Q: How can a binder cover exposed methionines and a proline when charged side chains crowd around them? That is the problem at this site on the polar-differentiation response regulator DivK.

The target is: MPKVLLVEDNEMNRDMLSRRLKRKGFDILIAVDGGQGVEMAHAESPDLILMDMSLPVKDGWTATRELKADDATKHIPVIALTAHAMSGDREQALEAGCDDYDTKPIELPRLLSKIETLLS

The starting 69-residue minibinder is: MSKEELKEIVKEKYEQAKEYANKTGDYKNFEIFIEYKDSFLYKLENGELPVEERLEDMEFIVEYIKDSQ

Structure prediction before any mutation:
């Protein structure tokens, strides 16, 4: 069962997305901010990270750069979850080292396709 | 189901979400509902839309707002 770390500060968003991913056969870990996301990536060694980029305190871009700079975690694929219609988000995701990105509101089939590609 | 029927369903969910947000104070998640509603209505006119999943998402948000304490 693939282990996916979801980093998201909004409880309703976490519950909604994690529930749908669990039904698709994923084991879901939850972090509520970028710092916890980095910590859990080290502690739990997830197979993939879904990183909300609008996190408070330590944003997802900063958390992703830290993960990609560390030999222990840099191999873990990161999909950026970005706000809809923001120009420059793709460039920012690439610069931070993200492996892919997707837009909110989440369309689950599109997100699943990206997850499966990165886990293959 | 027709586009007009789907628009009416979404309007009903919007009014429910609004009423519950006023009662529980959960305006943060009501704003997220609005994003889902606007995305749904845009794609209904302009693209491919997984109607059942999108309606389920909006209903989940309505219930979440309703149950906010």
């Amino acid at each position: 069962m693939p282990k996916v770390l979801l980093v998201e500060d909004n409880e309703m968003n976490r519950d909604m997305l994690s529930r749908r991913l669990k039904r698709k056969g994923f084991d879901i870990l939850i972090a509520v901010d970028g710092g916890q996301g980095v910590e859990m990536a080290h502690a739990e060694s997830p197979d993939l990270i879904l990183m909300d980029m609008s996190l408070p305190v330590k944003d997802g871009w900063t958390a992703t750069r830290e993960l990609k700079a560390d030999d222990a975690t840099k191999h873990i694929p990161v999909i950026a979850l970005t706000a809809h219609a923001m120009s420059g988000d793709r460039e920012q995701a690439l610069e931070a080292g993200c492996d892919d990105y997707d837009t909110k509101p989440i369309e689950l089939p599109r997100l699943l396709s990206k997850i499966e590609t990165l886990l293959s | 189901m027709s586009k007009e029927e789907l628009k009416e369903i979404v309007k009903e969910k919007y009014e429910q979400a609004k009423e519950y947000a006023n009662k529980t104070g959960d305006y943060k998640n009501f704003e997220i509902f609005i994003e889902y509603k606007d995305s749904f209505l845009y794609k209904l006119e302009n693209g491919e839309l997984p109607v059942e999943e999108r309606l389920e998402d909006m209903e989940f948000i309505v219930e979440y707002i309703k149950d906010s304490q």

A: It needs to bury nonpolar surface while leaving the charges a partner or access to water, and it presents its second and third helices to the site. All structures and outcomes here are computed, not measured, with each effect judged by comparing modelled interfaces.

Q: Each round starts from the parent, the best design so far. What does I61R do?

A: Predicted binding is greatly reduced. The binder's I61, on helix 3, rests against target M12, and with arginine there is no reliable placement of the binder. A charge probably suits this nonpolar contact poorly.

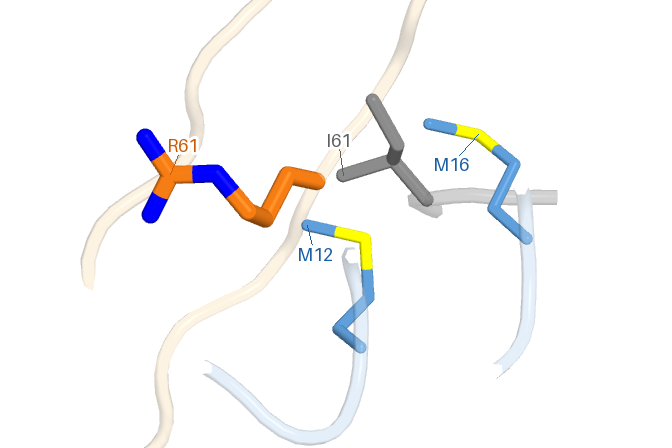
I61R, overlaid on the parent's pose, with the old side chain gray, the new one orange and target M12 and M16 blue. Only one of the repeated predictions is pictured each time, with dashes for its possible hydrogen bonds; a bond that most other predictions lack is treated as absent in the text.

Q: And its neighbour, F60L?

A: Predicted affinity falls. Phenylalanine spans target M12, D15, M16 and R19, whereas leucine reaches only M16, which suggests that the ring's breadth matters.

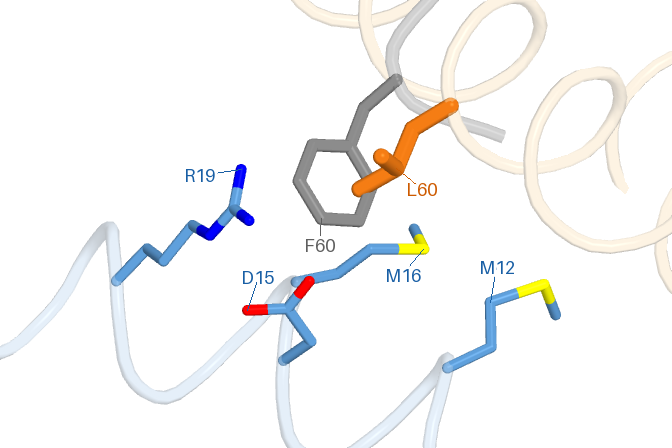
F60L beside target M12, D15, M16 and R19.

Q: What about Y64W, further along helix 3?

A: It is predicted to be beneficial and enters the parent. Tryptophan gives up tyrosine's hydrogen bond to target D15 but still lies against E11, M12 and D15. Its larger ring system may cover them more fully.

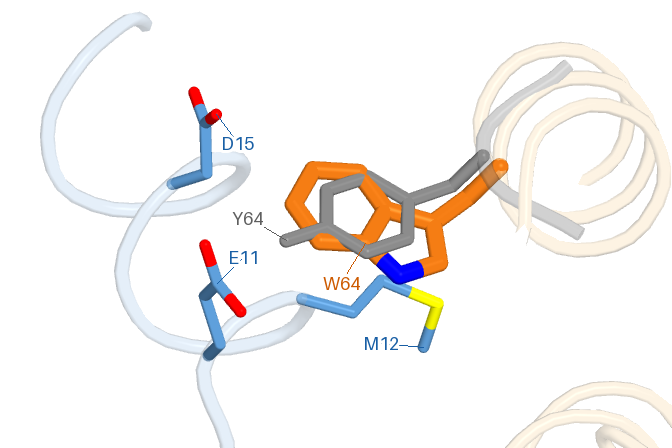
Y64W with target E11, M12 and D15.

Q: How does N29L/R54Y fare?

A: The pair is predicted to be strongly deleterious. On helix 2, L29 loses asparagine's hydrogen bond to target N10 and touches M16 as well as M12. On helix 3, Y54 trades a hydrogen bond to the target's I106 backbone for one to E107, and meets P109. The binder shifts, taking its I32 off target M12 and its Y36 from M16 and P105 to E107. This round cannot separate the two mutations.

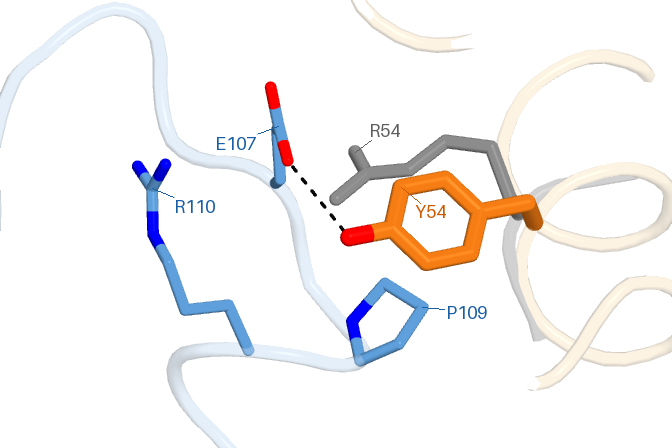
R54Y near target E107, P109 and R110, with the parent overlaid on the new pose.

Q: And N29L alone?

A: Predicted affinity falls steeply, and the binder's position becomes uncertain. Leucine cannot hydrogen-bond to target N10, so that polar link may help locate helix 2.

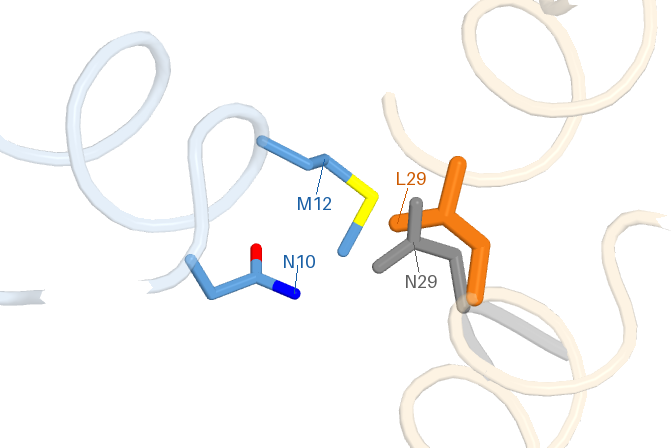
N29L on the parent's pose, beside target N10 and M12.

Q: What happens with D57F?

A: It is predicted to be very harmful. The binder's D57, on helix 3, touches target M16 and forms a salt bridge with R20; the variant has no dependable binding arrangement. A bulky ring may crowd this spot while denying R20 a polar partner.

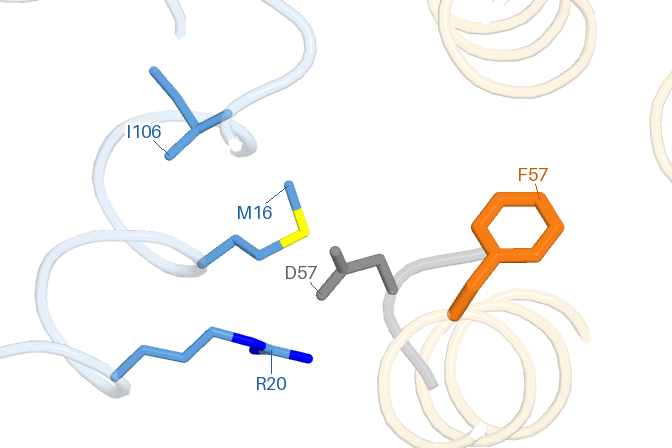
D57F on the parent's pose, with target M16, R20 and I106.

Q: What does R54Y do by itself?

A: Predicted binding is improved, so it joins Y64W in the parent. In place of arginine's bond to the target's I106 backbone, tyrosine lies against E107 and hydrogen-bonds to it. Binder P50 now reaches that glutamate too. This points to N29L as the trouble in the earlier pair.

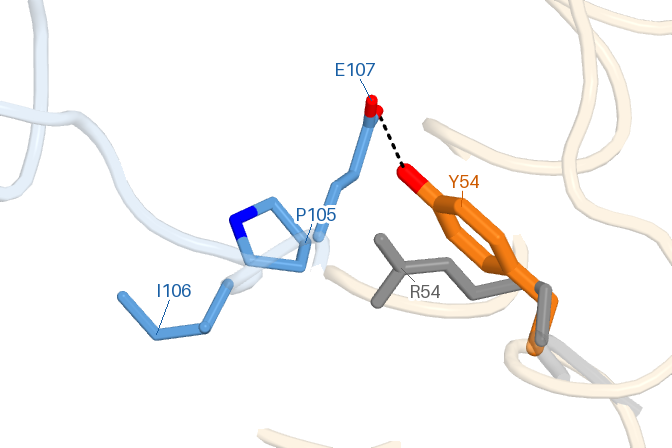
R54Y alongside target P105, I106 and E107.

Q: What about P50G, in the loop before helix 3?

A: That lowers predicted affinity. Glycine loses proline's contact with target E107, binder Y54 loses its hydrogen bond there, and binder E53 comes away from target L108. Proline's rigidity may steady these neighbours.

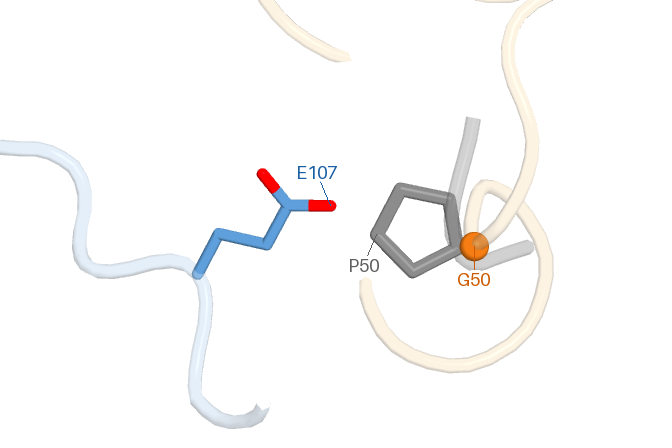
P50G and target E107.

Q: And W64Q?

A: Predicted binding is sharply reduced. Tryptophan covers target E11, M12 and D15, but with glutamine no convincing complex emerges. A flexible amide seems a poor substitute for an aromatic face.

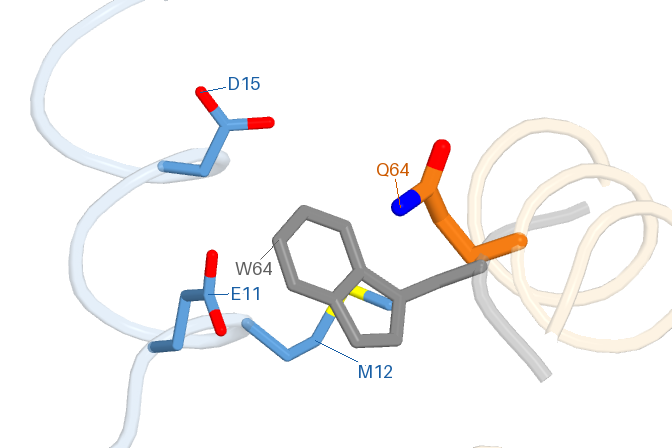
W64Q with target E11, M12 and D15.

Q: Back on helix 2, what does K43Y do?

A: It is predicted to be highly deleterious. Lysine forms a salt bridge with target E107, which tyrosine only grazes. Binder P50 and E53 also lose their contacts with target E107 and L108. The charge pair apparently outweighs any repulsion between lysine and the target's nearby R110.

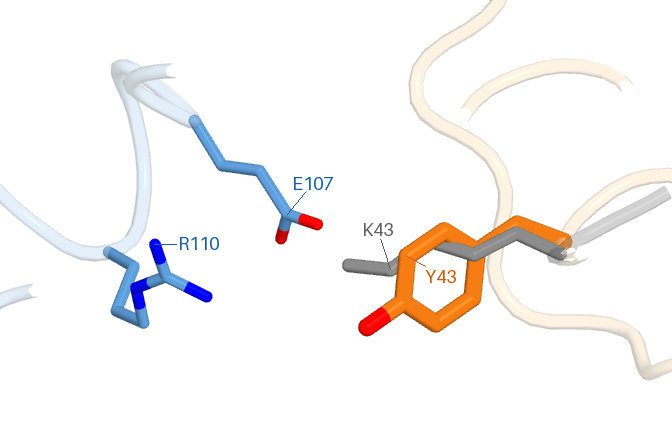
K43Y near target E107 and R110.

Q: How about E53L/W64L, both on helix 3?

A: Predicted affinity falls a long way. Binder position 53 moves from target L108 to P109, and position 64 leaves E11, M12 and D15 for M16. The binder settles differently, making new helix 2 contacts but losing others, including N29's bond to target N10. Neither mutation's share is isolated.

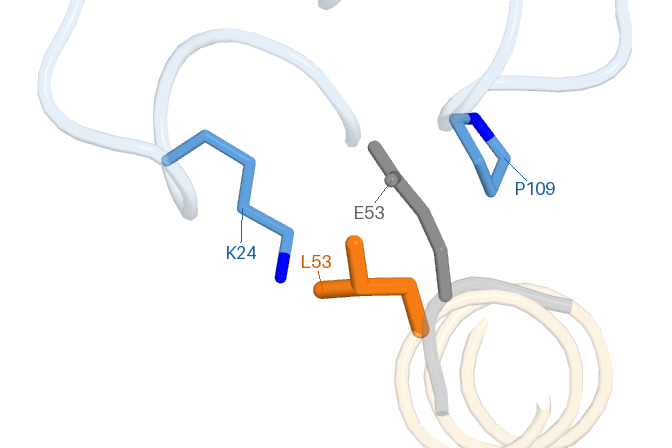
E53L near target K24 and P109, with the parent overlaid on the new pose.

Q: And E53S/W64Y at the same positions?

A: Predicted binding is much reduced. Serine gives up target L108 and scarcely reaches R20, tyrosine keeps E11 and M12 but not D15, and binder P50 leaves target E107. The earlier preference for tryptophan suggests that undoing it accounts for some of the loss.

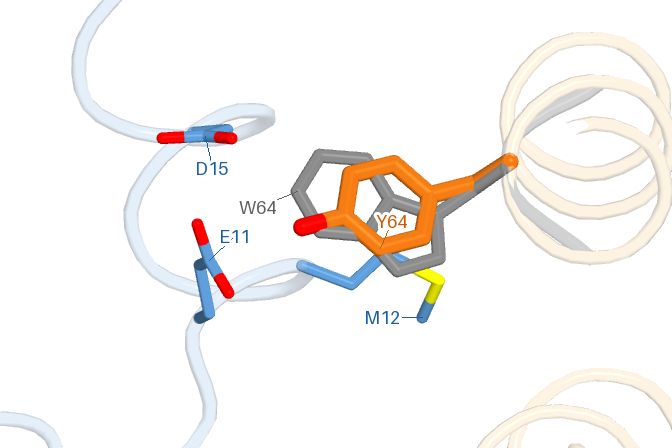
W64Y beside target E11, M12 and D15.

Q: What comes of K28R/F60A?

A: The combination is predicted to be harmful. On helix 2, a lysine that just brushes target N10 becomes an arginine paired with D9. However, A60 retains only a faint touch on target M16, and binder Y36 loses M16. As with F60L, the missing ring is a plausible cause, though the effects are mixed here.

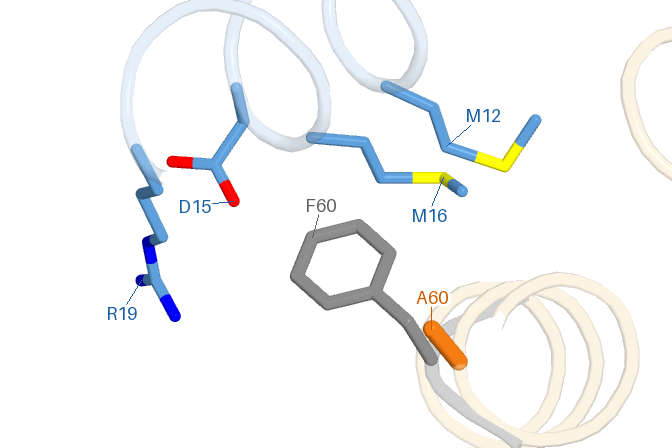
F60A with target M12, D15, M16 and R19.

Q: What about E53D/D57S?

A: Predicted affinity rises, and both mutations enter the parent. Where E53 touches target L108, the shorter D53 fits against E107, L108 and P109, hydrogen-bonds to the L108 backbone and forms a salt bridge with R20. Binder position 57 exchanges its own salt bridge to R20 for a hydrogen bond and leaves target M16, while binder F60 loses target R19. Relocating the salt bridge may tie the target's helix and loop regions to the binder at one point, but the credit belongs to the pair.

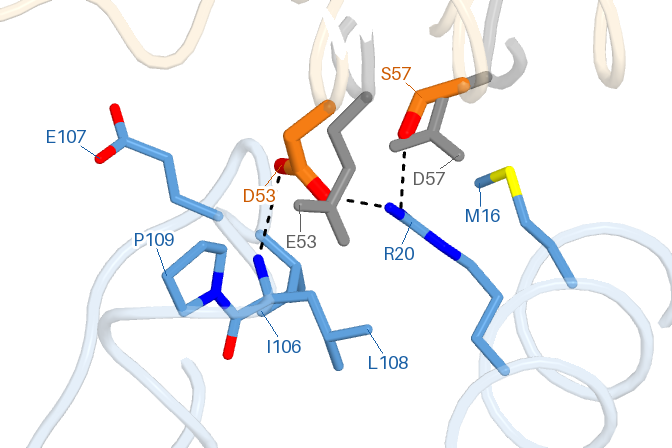
E53D/D57S among target M16, R20, I106, E107, L108 and P109.

Q: And Y42E, on helix 2?

A: Predicted binding is essentially unchanged, and the parent keeps tyrosine. Neither side chain makes a lasting contact with the target, which probably explains the indifference.

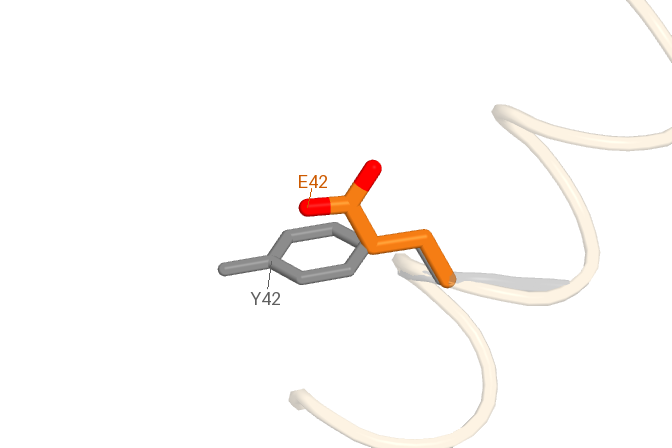
Y42E, with no target residue close enough to draw.

Q: How does Y54R/F60S turn out?

A: It brings a large fall in predicted affinity, with no trustworthy placement of the binder. It removes both the tyrosine bonded to target E107 and the phenylalanine over M12, D15 and M16. Earlier rounds suggest that both losses contribute.

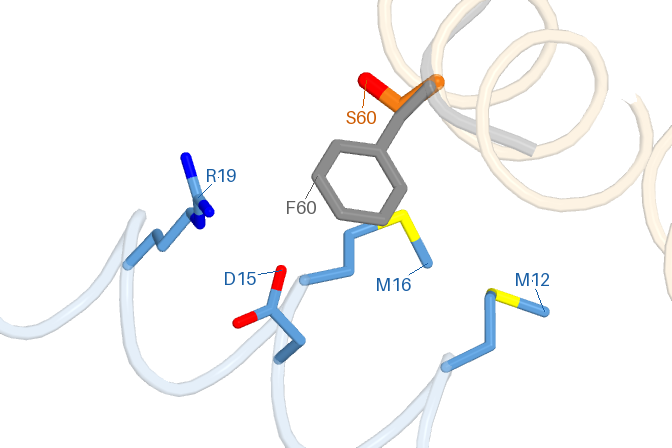
F60S on the parent's pose, with target M12, D15, M16 and R19.

Q: Which design comes out best overall?

A: The one carrying E53D/R54Y/D57S/Y64W, whose predicted binding is greatly improved over the start and whose interface is confidently modelled.

Its sequence is: MSKEELKEIVKEKYEQAKEYANKTGDYKNFEIFIEYKDSFLYKLENGELPVEDYLESMEFIVEWIKDSQ

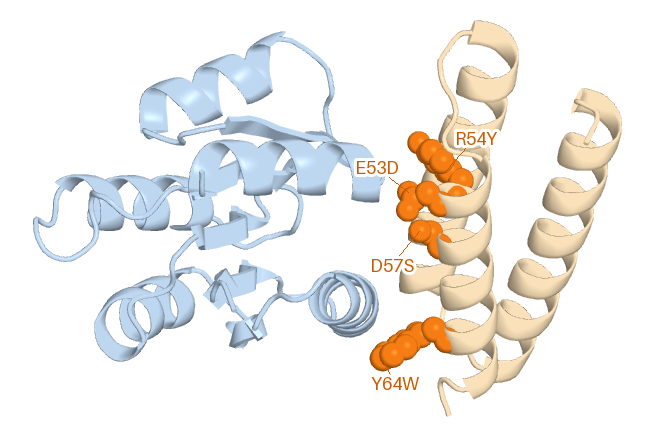
The final complex, with the target pale blue, the binder pale orange and the E53D/R54Y/D57S/Y64W side chains as orange spheres.

Q: So what does this target want from a binder?

A: The predictions favor nonpolar cover for the target's M12 and M16: binder I61 flanked by broad aromatics, F60 and W64. Binder I32 and Y36 add to that cover, though neither is varied here.

Around this patch they favor matched polar partners. Binder N29 supplies an amide for target N10. Target E107 receives a positive charge from K43, a hydrogen-bonding ring from Y54 and support from P50. The binder's short D53 and S57 together engage target R20, with D53 also bonding to the target's L108 backbone.

They disfavor arginine at binder position 61, leucine at 29, a bulky ring at 57, glycine at 50, tyrosine in place of the charge at 43, and smaller side chains at 60 or 64.